# Designing a minibinder for a DNA repair methyltransferase

The target is methylated-DNA--[protein]-cysteine S-methyltransferase from Actinomycetota. Its binding site combines an alanine-rich helix, a strand and nearby loops, with several acidic side chains.

Target sequence: MQRAVRSAPYPTEWGPGWVCWDPTGIVHIDLPGAVRPAADNHTIPPEVSALCASLEAYFAGIGELPAAPGLVARAGTTPWRAAVYRIVSAIVTGTTMTYTEVAAAAARPGAARAVGAAMAANPFAPVIPCHRVVGSDGSLRGYRGGVAMKQRLLAMEGSP

Starting binder, 86 residues: GEEELVEELKKAIEEGDEEGLAKILEKLVEIAKKQKGKPSKSIKRMARILKRLPKKKKKHVKRAYSRLIQEHPEKAKMVVKLVRSQ

The two are predicted to dock like this:
């Protein structure tokens, strides 16, 4: 039997986002604008409830994104992706790194496209803050929640 | 009163008084609880100030909020709801 994935909403002014979990732990974060049926009535684990509260405060512009080394480890399905997500998670709010800079920090200079692939595969945006990775020309390239959402997050965080 | 609290909020933000901000956020919630979901014009004004902070002032409020969530998570949650509603 496959495990049931459960979800809990975090409200934002752009609609709800969702934190999703199964018996192994948190497996995915949906950015605001995702469509899901009404929230589960099951007991919400404390770690899920805490993450939802942190995301609500972050999207309200009043709280910081939490450090989530457990989610970083879970997202890193290969040693390369784990290194990339660790580097990206260390980018300070209000600052950015380029795809090229992340690749170099992950000991694979020239691997900017592979960094882009890791950003696209990030299951825990914005907690693993791939929105803080930008093109060397300042272009936003892409984002799981769309470029408009990436622009919003950077503006909320005070990035240039 | 409430108008005095609005001015205290503005001053604490301008001065970067993070301890004072945390106490003002607690008072904001206490007053809002007594209003039972019908916030006064002063409470709405404070929520708008918090929502629309200039970039340089946001860090002080975020640090005050971080203190509040550690000590009084229920109050911190209500601050977020008030700010989001504006």
């Amino acid at each position: 039997m496959q495990r049931a994935v459960r979800s809990a909403p975090y409200p934002t002014e752009w609609g709800p986002g969702w934190v999703c979990w199964d018996p192994t732990g948190i497996v995915h974060i949906d950015l605001p604008g995702a469509v899901r049926p009404a929230a589960d009535n099951h007991t919400i684990p404390p770690e899920v409830s805490a993450l939802c509260a942190s995301l609500e405060a972050y999207f309200a512009g009043i709280g910081e994104l939490p450090a989530a080394p457990g989610l970083v480890a879970r997202a890193g399905t290969t040693p390369w992706r784990a290194a990339v997500y660790r580097i990206v998670s260390a980018i300070v709010t209000g600052t950015t790194m380029t795809y090229t800079e992340v690749a170099a920090a992950a000991a694979r200079p020239g691997a900017a496209r592979a960094v882009g692939a890791a950003m696209a595969a990030n299951p825990f945006a914005p907690v693993i803050p791939c929105h803080r990775v930008v093109g060397s020309d300042g272009s936003l390239r892409g984002y799981r929640g769309g470029v408009a959402m990436k622009q919003r997050l950077l503006a909320m965080e005070g990035s240039p | 009163g409430e108008e005095e609290l609005v001015e205290e909020l503005k001053k604490a933000i301008e001065e970067g008084d993070e301890e004072g901000l945390a106490k003002i956020l607690e008072k904001l919630v206490e007053i809002a609880k007594k209003q039972k979901g019908k916030p006064s014009k002063s409470i709405k004004r404070m929520a708008r100030i918090l929502k629309r902070l200039p970039k340089k002032k946001k860090k002080h409020v975020k640090r005050a909020y971080s203190r509040l969530i550690q000590e009084h998570p229920e109050k911190a949650k209500m601050v977020v709801k008030l700010v989001r509603s504006q």

All structures and changes in binding described here are predictions, not measurements. Each design modifies the working design, the best so far, and its substitutions carry forward only where stated.

## Helices 3 to 5 of the binder

What happens with K55->L, V83->I and R84->H in the starting binder?

Result: Predicted affinity falls. Originally, K55 rests against target G158, V83 grazes target A60 and I62, and R84 lies on target P11 and T12 while forming a salt bridge with E56. Histidine, shorter and mostly neutral, may lose that bridge, but the variant cannot be placed reliably on the target.

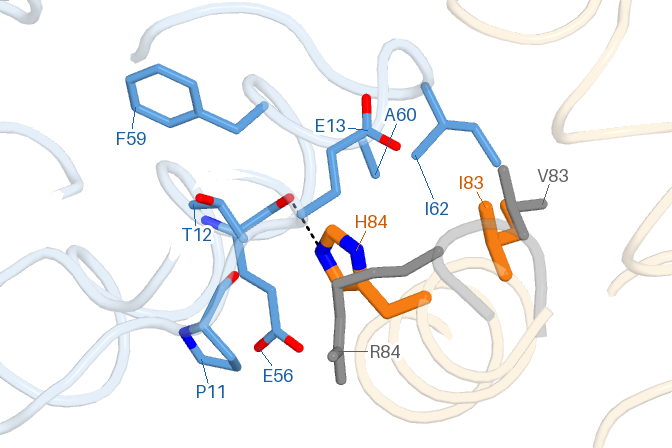
R84->H and V83->I near target P11, E56 and I62, with old side chains gray, new ones orange and target residues blue. Here and below, any dashes link polar atoms that lie close in one sampled model; the discussion ignores those that don't recur across predictions.

What does K77->R do on its own?

Result: Predicted affinity stays about level. Lysine has no stable partner, whereas arginine hydrogen-bonds to the target's P9 backbone, touches A53 and pairs with E56. The binder also shifts, gaining contacts at I69 and losing them at K55, K58 and V61, which may offset the benefit.

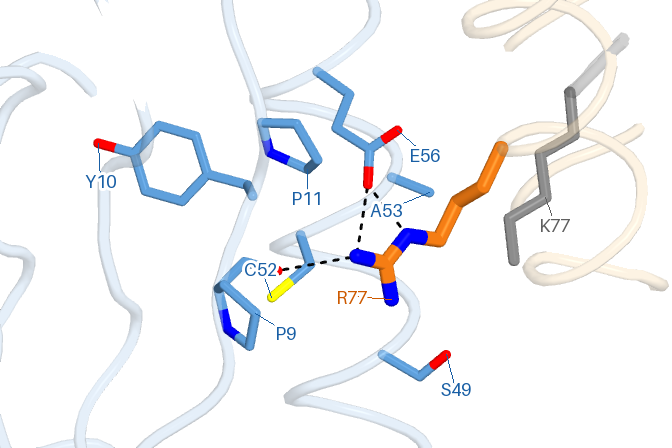
K77->R beside target P9, A53 and E56.

How does M46->L fare?

Result: It is predicted to weaken binding. Binder M46 has no lasting target contact and the variant's placement is uncertain, so contacts do not explain the loss.

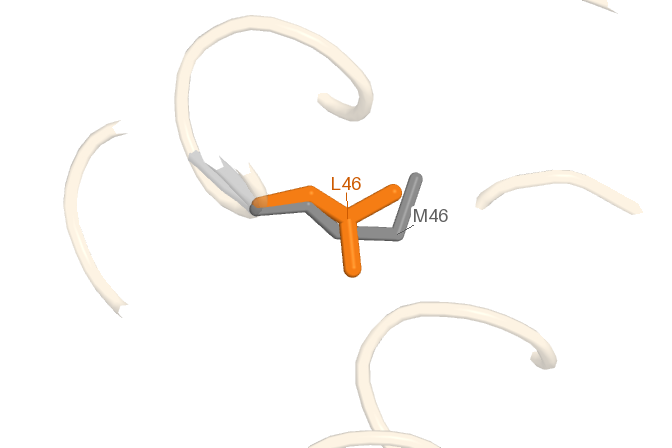
M46->L overlaid on the earlier pose, with no target residue close enough to draw.

What follows from V61->Y?

Result: Predicted affinity falls. Valine sits against target I62, and no dependable complex emerges with tyrosine. Its ring may be too bulky there.

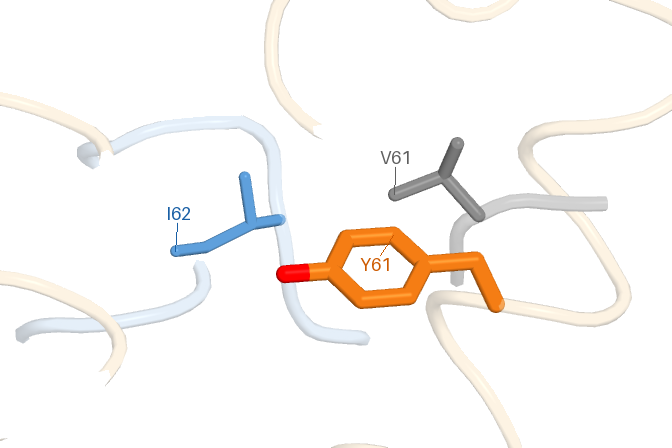
V61->Y next to target I62.

What if K55->L, K62->E, V80->F and R84->N come together?

Result: The set is predicted to weaken binding, and the binding mode becomes unclear. Binder K62 lies against target E64, which glutamate might repel. Phenylalanine could crowd valine's spot on target E56 and A57, and asparagine cannot keep R84's salt bridge. Any of these could contribute.

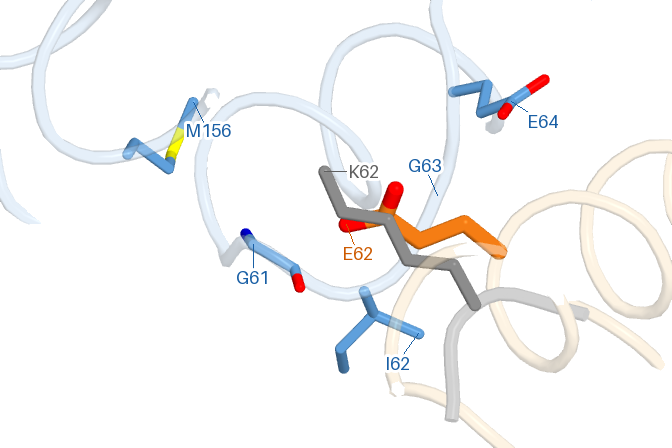
K62->E near target I62, G63 and E64.

How does the binder respond to Y65->I?

Result: Predicted affinity rises sharply, and this becomes the working design. Tyrosine spans target A57, I62 and G63, while isoleucine meets only I62. Binder I69 now settles on target A50, A53 and S54, as contacts from binder K55, K58 and V61 fade. The smaller nonpolar side chain plausibly lets helix 4 fit better against the target helix.

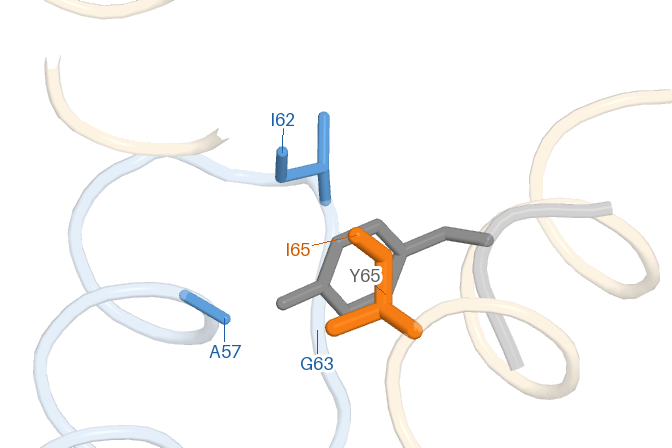
Y65->I beside target A57, I62 and G63.

## Along the target's helix and strand

What comes of L50->T, I69->L, E74->P and V83->A?

Result: Predicted affinity falls steeply, with no trustworthy bound arrangement. Leucine may fit the target helix less well than I69, and alanine may not reach target I62 as V83 does. Binder L50 and E74 only skim the target, but their replacements could disturb the fold, since proline often disrupts helices.

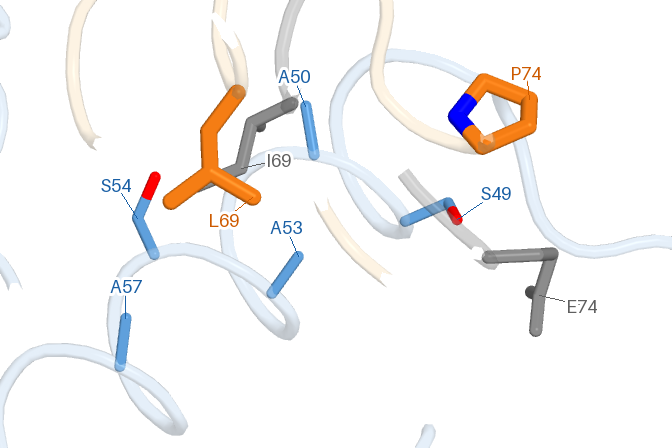
I69->L and E74->P near target S49, A50, A53 and S54.

And L50->V, I69->H, V79->W and R84->Y?

Result: These are predicted to weaken binding greatly, and the new contacts cannot be assigned. Histidine brings polarity to I69's alanine-rich patch, tryptophan adds bulk near target I62, and tyrosine may lose R84's hydrogen bond to the target's P11 backbone.

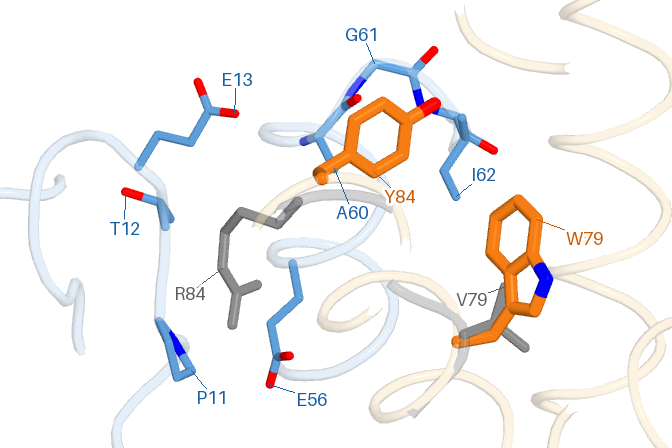
R84->Y and V79->W overlaid on the earlier pose, near target P11, E13, E56 and I62.

What is the effect of K38->R, S66->G and K77->R?

Result: Predicted affinity rises, and all three enter the working design. Binder positions 38 and 66 have no stable target partner before or after. K77 lies on target C52, A53 and E56; arginine gives up C52 but adds a salt bridge to E56 and a hydrogen bond to the P9 backbone. Its broad charged tip suits that double role, though it cannot take sole credit, as K77->R alone makes little difference in the starting binder.

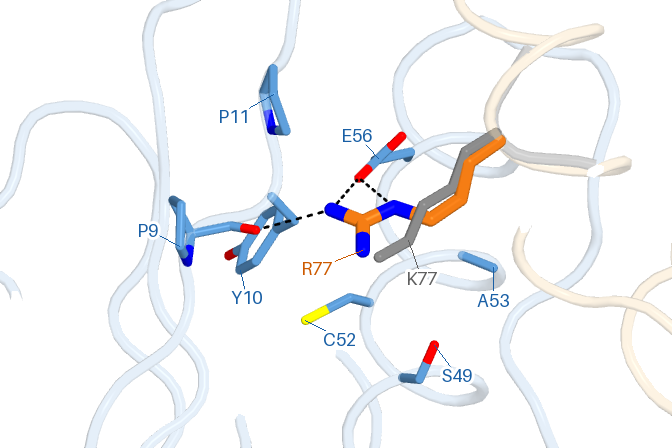
K77->R among target P9, C52, A53 and E56.

Where do L50->Q, I69->Y, P73->N and R77->S lead?

Result: Predicted affinity falls a long way, leaving the binder's position unresolved. Serine is probably too short to reach target P9 and E56, and tyrosine may overfill I69's place on the target helix. The other substitutions alter only glancing contacts but may also matter.

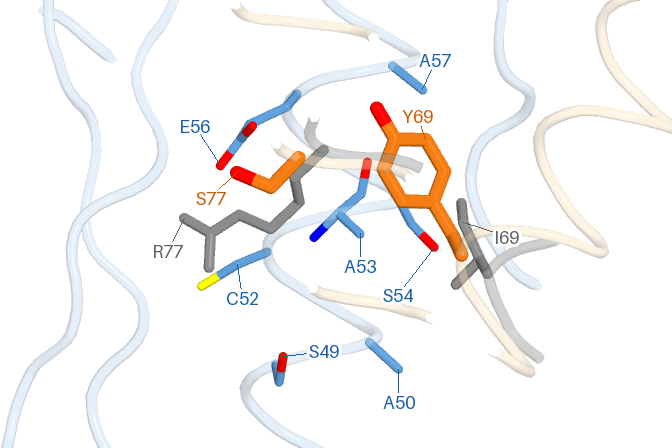
I69->Y and R77->S overlaid on the earlier pose, near target A50, A53, S54 and E56.

## Around target E56 and the neighboring loops

What about L28->M, K55->I, V80->A and S85->E?

Result: The combination is predicted to strengthen binding and becomes the working design. V80 touches target E56 and A57, alanine touches only E56, and binder R84 regains its salt bridge to E56. Alanine may leave room for that pairing, although no design isolates it. I55 brushes target A155 through G158, where lysine brushes only G158. Binder positions 28 and 85 remain without steady partners.

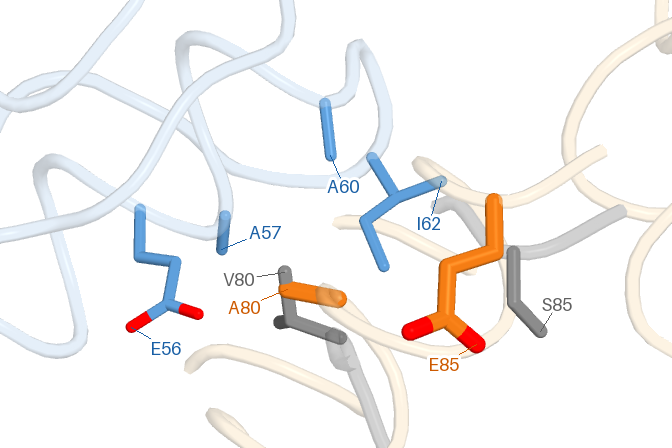
V80->A and S85->E with target E56, A57, A60 and I62.

How do L21->I, I55->K, R77->K and A80->L play out?

Result: Predicted affinity falls sharply. K77 trades arginine's contacts for a hydrogen bond to target S49, K55 loses its light touch, and position 21 stays out of contact. L80 spreads over target A53, E56, A57 and I62, yet binder K58 and R84 lose their hydrogen bonds to the target backbone. Leucine may be wedging the surfaces apart.

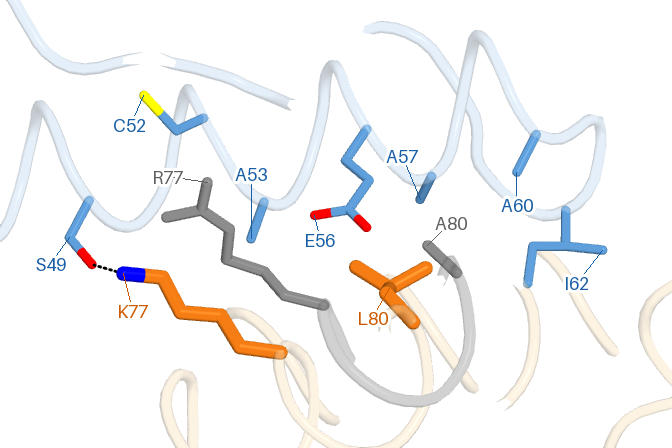
R77->K and A80->L near target S49, A53, E56 and I62.

What does reversing an earlier substitution with R38->K do?

Result: Predicted affinity is essentially unchanged, so R38 stays. Neither side chain steadily engages the target from this binder loop, suggesting that K38->R contributes little to the earlier gain.

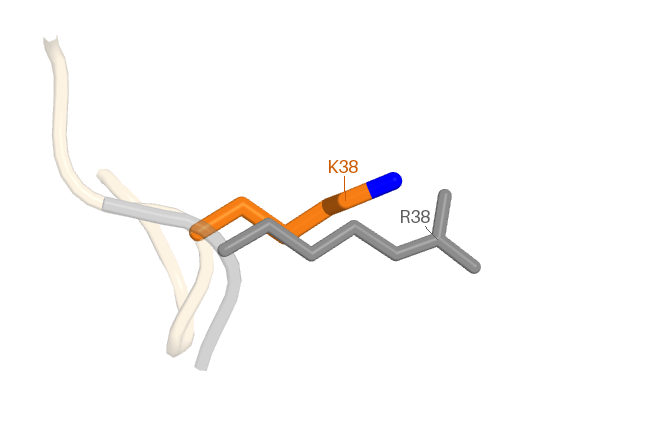
R38->K, with no target residue near enough to show.

What happens with I55->V, I69->A, V83->N and R84->K?

Result: They are predicted to weaken binding substantially. Of arginine's partners, K84 keeps only target E13, so positive charge alone seems insufficient. A69 loses target A50, N83 puts a polar group against target I62, and V55 still only skims the surface. Binder K51 also loses its salt bridge to target E13.

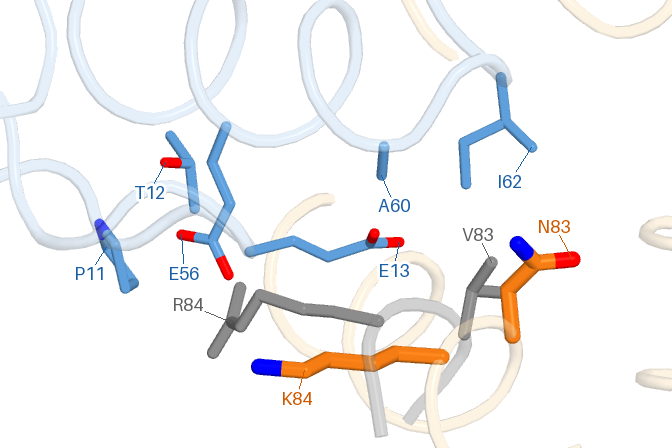
R84->K and V83->N near target P11, E13, E56 and I62.

How does a design with E8->I, G66->W and A80->L compare?

Result: Its predicted affinity falls far below the working design's. Binder positions 8 and 66 lack stable target contacts either way. L80 again touches more of the target than alanine, while binder V83 loses target I62 and R84 loses target E13. Crowding is a plausible cause, and a new salt bridge from binder K62 to target E64 does not compensate.

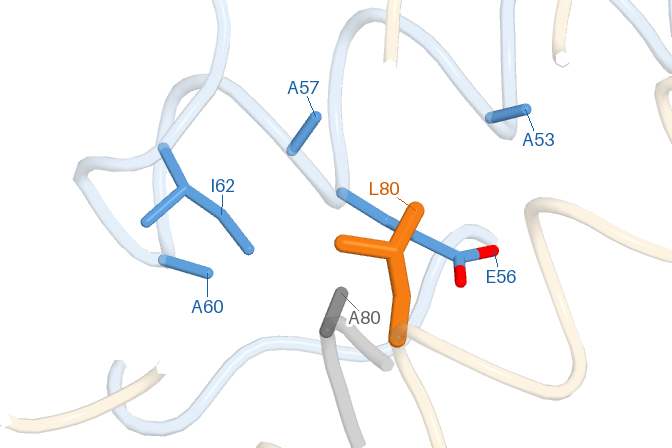
A80->L against target A53, E56, A57 and I62.

What do L50->F, V61->I, I69->A and R84->L bring?

Result: A large fall in predicted affinity follows. Binder positions 50 and 61 still only graze target I62, and A69 retains just target A53. L84 touches target T12 and E13 but cannot supply arginine's hydrogen bond or salt bridge. The losses at 69 and 84 are likely contributors, though their shares are unknown.

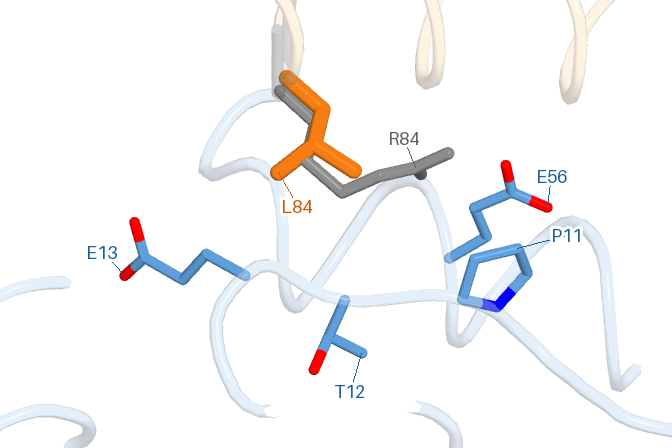
R84->L beside target P11, T12, E13 and E56.

## The whole interface

The best design carries L28->M, K38->R, K55->I, Y65->I, S66->G, K77->R, V80->A and S85->E. Its predicted affinity is far above the starting binder's, and its interface is modelled with confidence.

Final sequence: GEEELVEELKKAIEEGDEEGLAKILEKMVEIAKKQKGRPSKSIKRMARILKRLPIKKKKHVKRAIGRLIQEHPEKARMVAKLVREQ

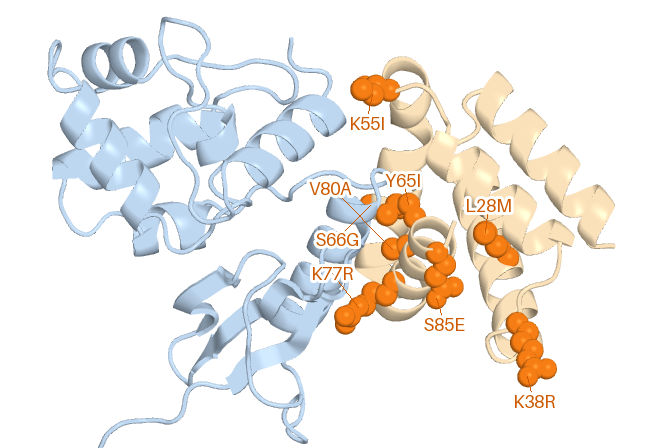
The final complex, with the target pale blue, the binder pale orange and side chains that differ from the start as orange spheres.

The predictions favor compact nonpolar side chains at the center: binder I65 and V83 against target I62, binder I69 on target A50, A53 and S54, and a small alanine at binder position 80. Only Y65->I shows a gain in isolation.

They also favor arginines at binder positions 77 and 84, which both pair with target E56 and hydrogen-bond to the target backbone at P9 and P11, respectively. Around them, binder K51 pairs with target E13, K58 bonds to the target's G61 backbone, and K62 lies along the target's I62 to E64 loop.

The predictions disfavor tyrosine at binder position 61 or 65 and leucine at 46. On evidence from combined substitutions only, they also argue against bulk at 80 and against replacing L50, I69, R77, V83 or R84.